Substitutions in a minibinder against a Paraglaciecola protein

The target is the Activator of Hsp90 ATPase homologue 1/2-like C-terminal domain-containing protein from Paraglaciecola.

Target sequence: MRHFTHIKKFICILSLGVSFSFYCQASVKQLNEHGFTLENTVLIDAPAKQVWAALVSDIDLWWPKDHTWWGNNGTLSLRPVAGGCFCETAGENSAEHMRISFVEVNHVLRMTGGLGPLQGMGIYGALTWQLTAQNNRTKLVLTYQAHGVIEDNFTELAPIVDRVQNSQLMALAEYIKPSNPN

Starting sequence of the 72-residue minibinder: SEEEEKEKLKELHKELRAKIKKAEELIANGVEDQKLRQALIVSKFYLKYGSNGPVPEAKYVVNSLSRALAKQ

The two are predicted to dock like this:
Amino acid sequence: MRHFTHIKKFICILSLGVSFSFYCQASVKQLNEHGFTLENTVLIDAPAKQVWAALVSDIDLWWPKDHTWWGNNGTLSLRPVAGGCFCETAGENSAEHMRISFVEVNHVLRMTGGLGPLQGMGIYGALTWQLTAQNNRTKLVLTYQAHGVIEDNFTELAPIVDRVQNSQLMALAEYIKPSNPN
Amino acid sequence: SEEEEKEKLKELHKELRAKIKKAEELIANGVEDQKLRQALIVSKFYLKYGSNGPVPEAKYVVNSLSRALAKQ
């Protein structure tokens, strides 16, 4: 059996390998019995103000709905102020994905909580979106420092959360692309 | 009622364990689907750490694994 599929996993996206290898490098930065720290980075060909607007105003349009509580029947919203909500609603039902804890417009959005099913498992942390302007581009770093009172099982869970967050970050980057990203 | 909630949760957990076993069999037989593996591990984590939660959380986890299995 060839192990070509394992090489695909490390590359993550199979086009030319160069740009996808950059976006797919290992991003679990810390992992122990108390929790994990994840870091995912993308360089977006847009000014920070445009990236910020997409992040906070358009989240319902780009955040993947395959793992939200209500999928396409739900609506995601984000109120980018301290104490605001990254929330999902579906009719009379609602869920808080994260609570906004810090906002520096066009630069830093920090939110706290457990994304999706992590919340009910008692796994919580700080998810920080940091934008740095680089000429007409934006370096976007997504950091999730999460913790929980669980046995030594983070070795399996942390890479999964990392891949999901990478896909969320890539969805934002794809949404922002200059030519008709819809 | 509280008793109806507990019985529904028990049914969902039984369904989830059956689907976990099916996913494990597929992976052991050579299926290489990242989404299936992700849903499987989250389901196991849920049963260990999140299973005292309300019925909607159990339904979410069951549905996620079910969708991943249906793509096989």

All structures and binding outcomes described here come from computation, not from experiment.

Trial 1, Y to I at position 49 in the binder's second helix, underperforms the starting design in silico. Y49 lies against target M121 and I150 and hydrogen bonds to the backbone of E151, whereas the variant has no reliable pose. Isoleucine is shorter and has no hydroxyl, so lost reach or hydrogen bonding may be responsible.

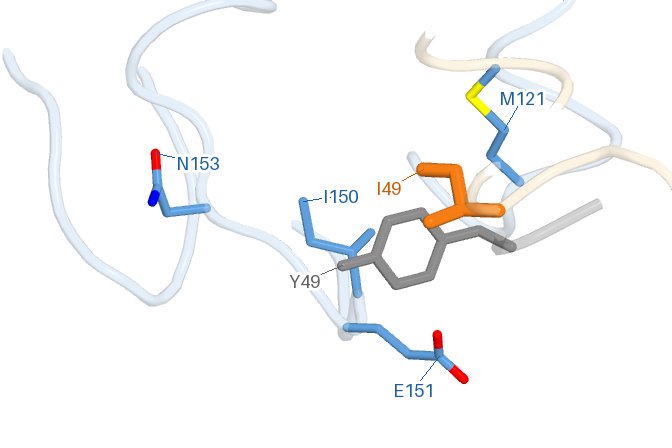
Y to I at position 49, with the old side chain in gray, the new one in orange and target M121, I150, E151 and N153 in blue. Here and below, any dashes link polar atoms that lie close in one sampled model; the discussion ignores those that don't recur across predictions.

In trial 2, I to W at position 41 in the same helix is expected to reduce affinity. I41 rests on target E156 and I160. The variant cannot be placed with confidence, perhaps because the bulky indole fits poorly against this target helix.

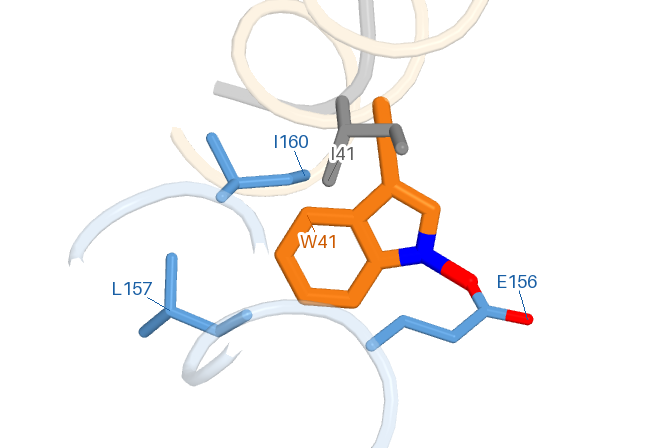
I to W at position 41, with target E156, L157 and I160.

Trial 3 makes V to K at position 42, also in helix 2, and predicted binding is weaker. Valine offers a small nonpolar surface to the ring of target P117. A long, charged lysine probably suits that ring less well, although the variant's pose is uncertain.

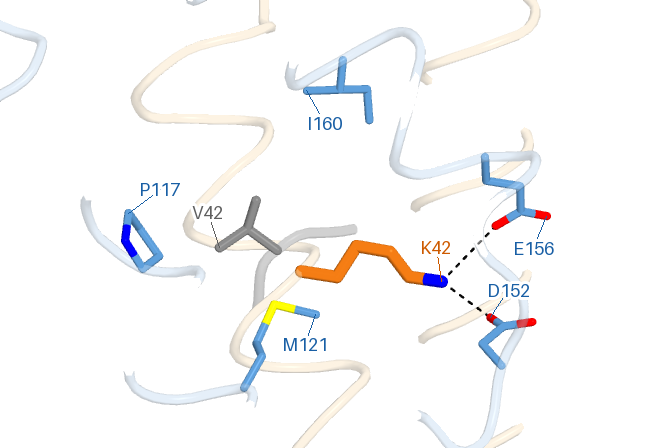
V to K at position 42, with target P117, M121 and I160.

Trial 4, Y to H at position 60 in helix 3, underperforms in silico. Y60 contacts target loop residues H67, T68 and W69, along with P117. No dependable complex emerges with histidine, whose smaller, more polar ring may cover this surface poorly.

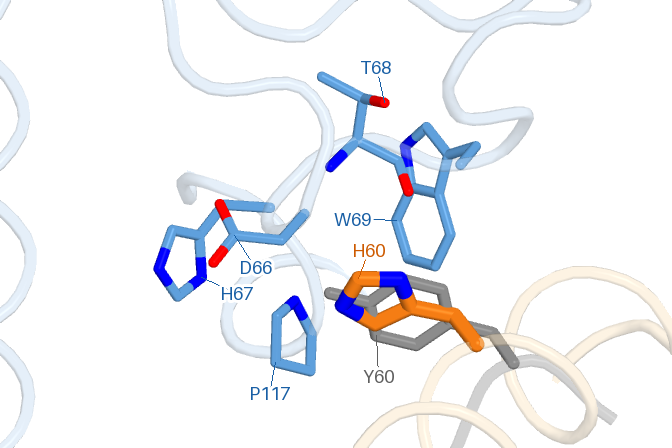
Y to H at position 60, with target H67, T68, W69 and P117.

With F to R at position 45 in helix 2, trial 5 gives weaker predicted binding. F45 sits among target M121, I150 and L157. The arginine variant lacks a trustworthy pose, leaving it unclear whether removing the ring or accommodating the broad guanidinium group is the difficulty.

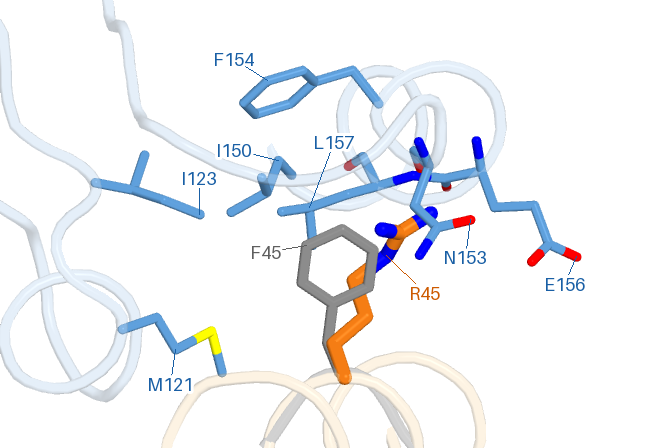
F to R at position 45, overlaid on the earlier design's pose, with target M121, I150, E156 and L157.

Trial 6, Y to K at position 49, is expected to reduce affinity. Tyrosine's contacts with target M121, I150 and E151 give way to an uncertain pose. Since neither isoleucine nor lysine replaces it well, the site may favor a ring and a hydrogen bond donor together.

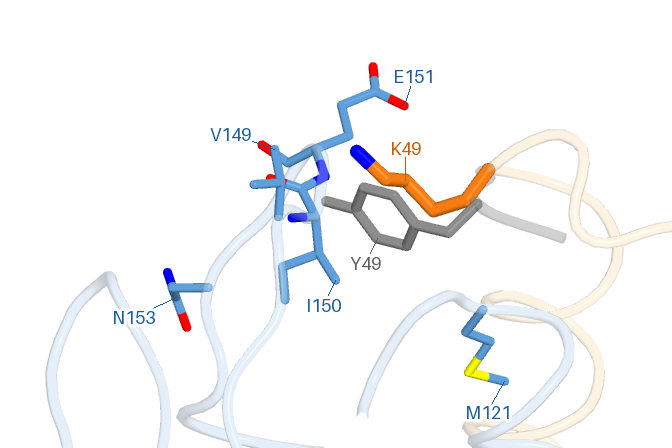
Y to K at position 49, with target M121, I150 and E151.

In trial 7, K to V at position 48 in helix 2 underperforms in silico. K48 runs alongside target E151 and forms a salt bridge with it. The variant's placement is unresolved, but a short, neutral valine cannot pair with that charge, which plausibly explains the result.

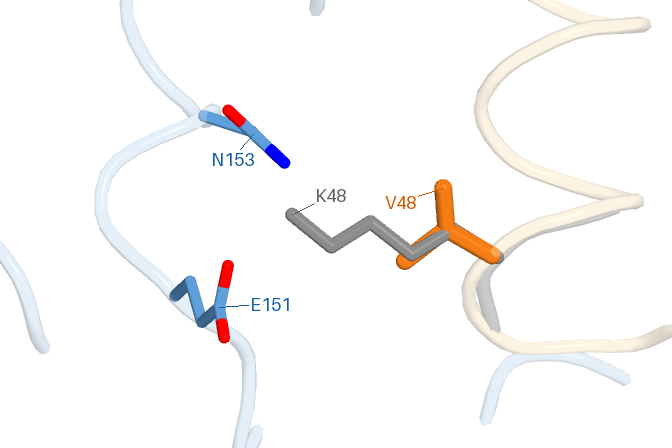
K to V at position 48, overlaid on the earlier design's pose, with target E151 and N153.

Trial 8 makes V to A at position 42, and predicted binding is weaker. No firm pose is obtained, and alanine may be too small to reproduce valine's contact with target P117. Taken with the lysine variant, this suggests that both size and nonpolar character matter.

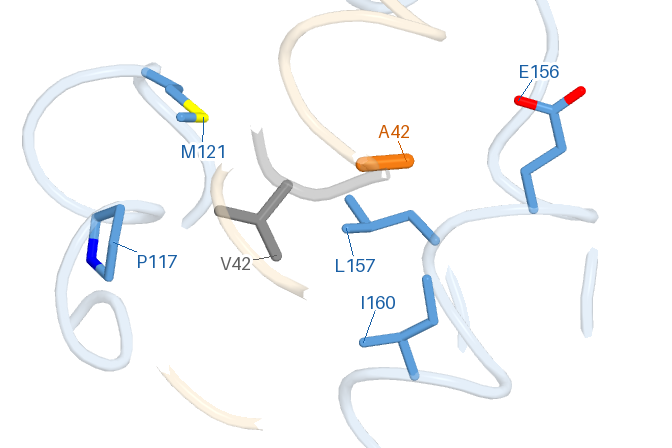
V to A at position 42, with target P117, M121 and I160.

Trial 9, I to N at position 41, is expected to reduce affinity. Polar asparagine is probably a poor replacement for the hydrocarbon that meets target E156 and I160, though its own contacts cannot be assigned. The starting design remains the current lead.

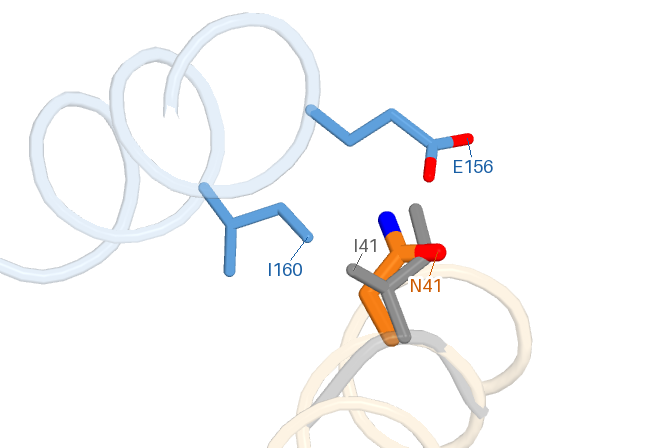
I to N at position 41, overlaid on the earlier design's pose, with target E156 and I160.

Trial 10, K to R at position 22 in helix 1, outperforms the current lead in silico. Neither side chain touches the target consistently. Elsewhere, binder Y60 gains a hydrogen bond to target H67, but the contacts do not explain how position 22 could cause this. R22 is carried forward.

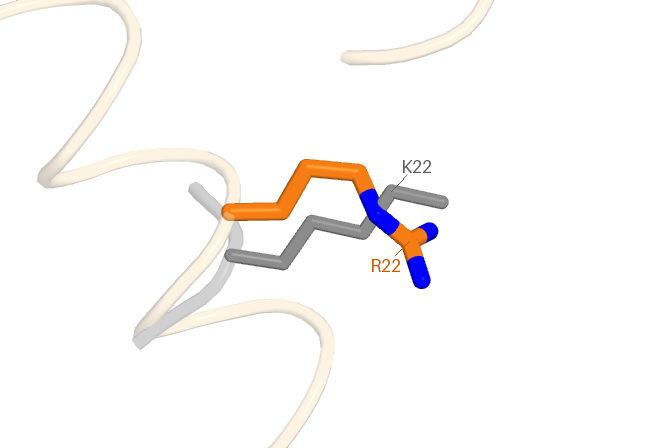
K to R at position 22, with no target residue close enough to be drawn.

In trial 11, F to H at position 45 gives weaker predicted binding than the current lead. Histidine may pack less well than phenylalanine against target M121, I150 and L157 while offering little in return. The modelled complex is too uncertain to confirm this.

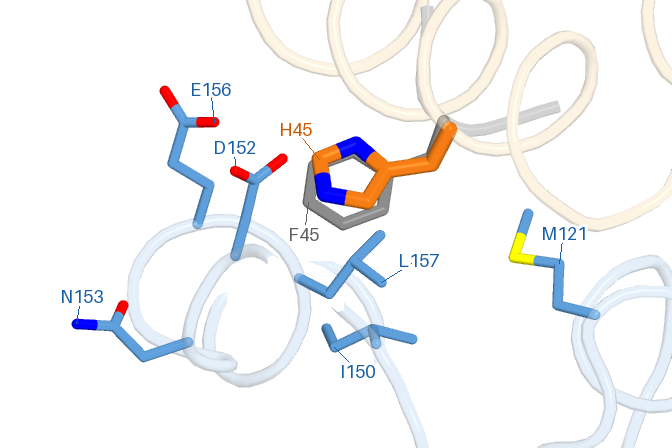
F to H at position 45, with target M121, I150 and L157.

Trial 12, I to H at position 41, underperforms by a wide margin in silico. Isoleucine's packing against target E156 and I160 is replaced by no well-defined arrangement. The results with tryptophan, asparagine and histidine together point to a preference for a medium-sized aliphatic side chain.

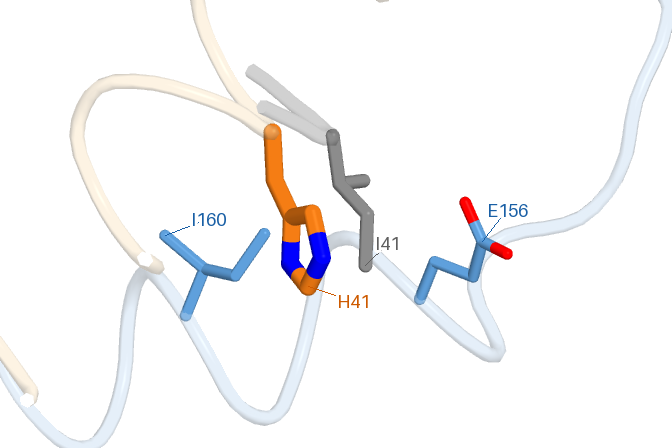
I to H at position 41, with target E156 and I160.

Trial 13, F to K at position 45, is expected to enhance affinity. Lysine keeps the contacts with target M121 and I150, gives up that with L157, and adds salt bridges to D152 and E156. Its methylene chain appears to serve the nonpolar patch while its amine reaches the neighboring acids. Histidine, shorter and mostly neutral, is unlikely to do both. Arginine's earlier result suggests that positive charge alone is insufficient, although it comes from a design without R22. K45 joins R22 in the current lead.

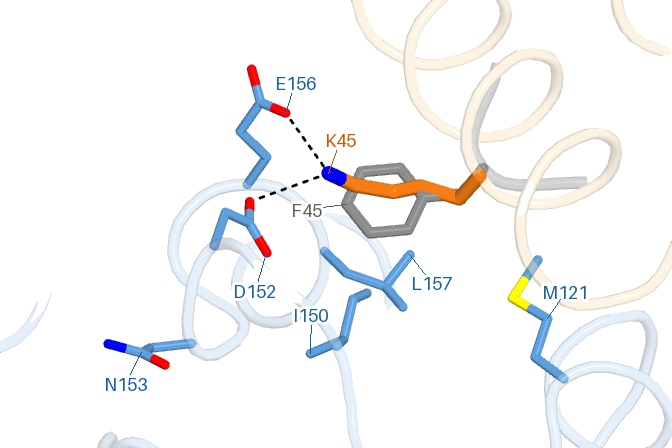
F to K at position 45, with target M121, I150, D152, E156 and L157.

Trial 14 makes Q to D at position 38 in helix 2, and predicted binding is much stronger. Like glutamine, aspartate touches target I160, but it also forms a salt bridge with R163 on the same target helix, the likely source of the gain. Elsewhere, binder V42 regains contact with target P117 and binder K45 reaches target L157, while binder K48 stops packing against target E151 but still pairs with its charge. The current lead now carries R22, D38 and K45.

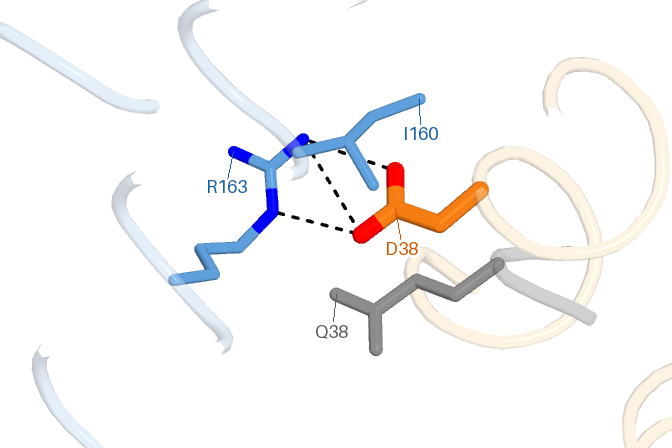
Q to D at position 38, with target I160 and R163.

In trial 15, D to L at position 38 is expected to reduce affinity greatly. Leucine could in principle meet target I160, but it cannot form the salt bridge with R163, and the variant finds no convincing pose. This supports the inference that negative charge is valuable here.

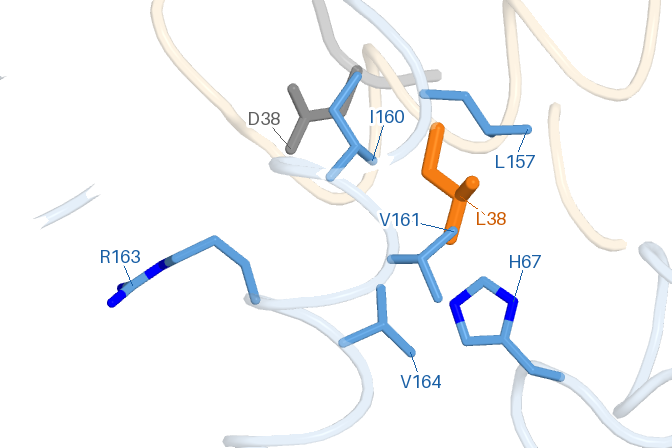
D to L at position 38, with target I160, R163 and V164.

Trial 16, Y to E at position 46 in helix 2, substantially underperforms in silico. Y46 only grazes target M121, and glutamate makes no persistent contact. Binder Y49 loses target I150, while binder P56 picks up target W69. These shifts do not readily explain so large an effect. Tyrosine may support neighboring binder residues, or the added charge may be unwelcome near a nonpolar patch.

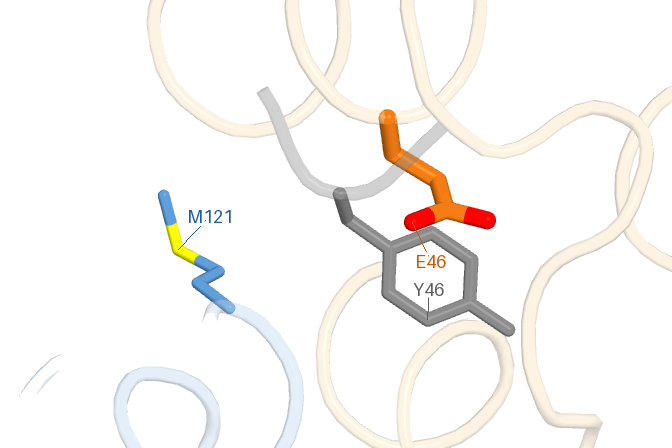
Y to E at position 46, with target M121.

With E to H at position 57 in helix 3, trial 17 gives weaker predicted binding. Both side chains lie against target W69, so the contacts leave the difference unexplained.

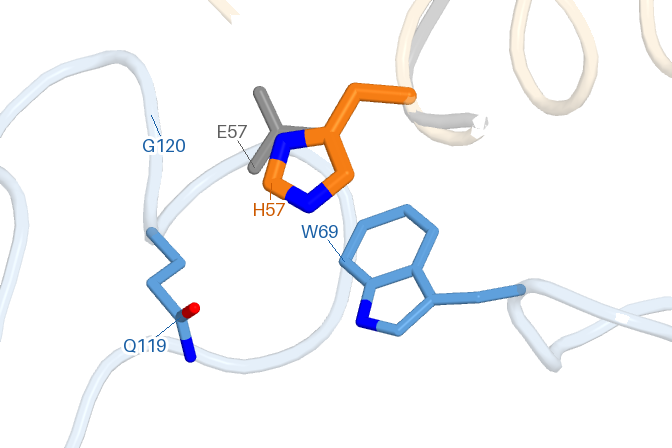
E to H at position 57, with target W69, Q119 and G120.

Trial 18, Y to K at position 60, is expected to reduce affinity sharply. Y60 hydrogen bonds to target H67 and nestles against H67, W69 and P117, whereas lysine only hydrogen bonds to the backbone of T68. Binder P56 also loses target W70, and binder R67 loses its packing and salt bridge with target D66. Together with the histidine result, this suggests that tyrosine's large ring helps seat helix 3 along the target loop.

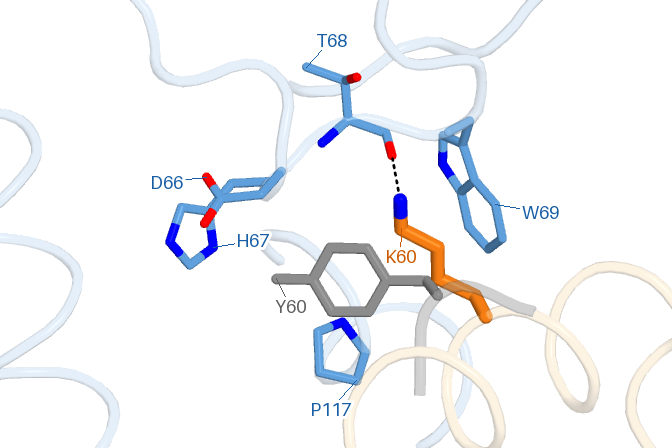
Y to K at position 60, with target D66, H67, T68, W69 and P117.

The best design overall is that of trial 14, combining K to R at position 22, Q to D at position 38 and F to K at position 45. Its interface is modelled with confidence, and its predicted binding is much stronger than that of the starting design.

Final sequence: SEEEEKEKLKELHKELRAKIKRAEELIANGVEDQKLRDALIVSKKYLKYGSNGPVPEAKYVVNSLSRALAKQ

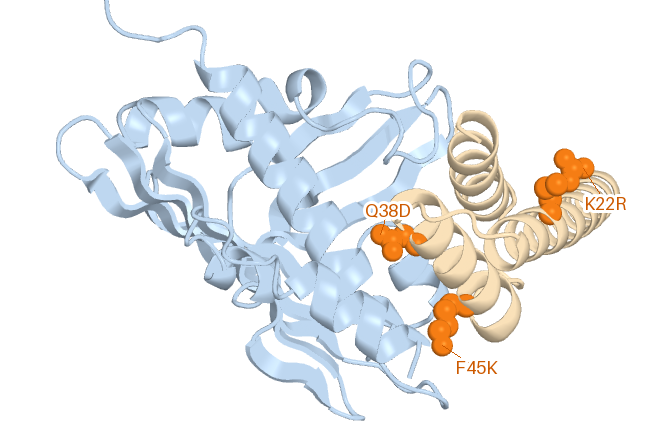
The whole final complex, with the target in pale blue, the binder in pale orange and the side chains that differ from the start as orange spheres.

Against this target, the predictions favor a binder that covers the nonpolar surface while pairing with the charges around it. On binder helix 2, they favor aspartate at position 38 for target R163, lysine at 45 for target D152 and E156, and lysine at 48 for target E151. Branched aliphatic residues are preferred at 41 and 42, against target I160 and P117, and tyrosine at 49, against target M121, I150 and the E151 backbone. On helix 3, tyrosine at 60 appears central to engaging target H67, W69 and P117, and binder R67, not itself varied, pairs with target D66. Binder R22, Y46 and E57 are also preferred over the alternatives tried, for less evident reasons.

The predictions disfavor bulky or polar residues at 41, a smaller or charged residue at 42, arginine or histidine at 45, nonpolar replacements for the charges at 38 and 48, and the tested replacements of the tyrosines at 46, 49 and 60.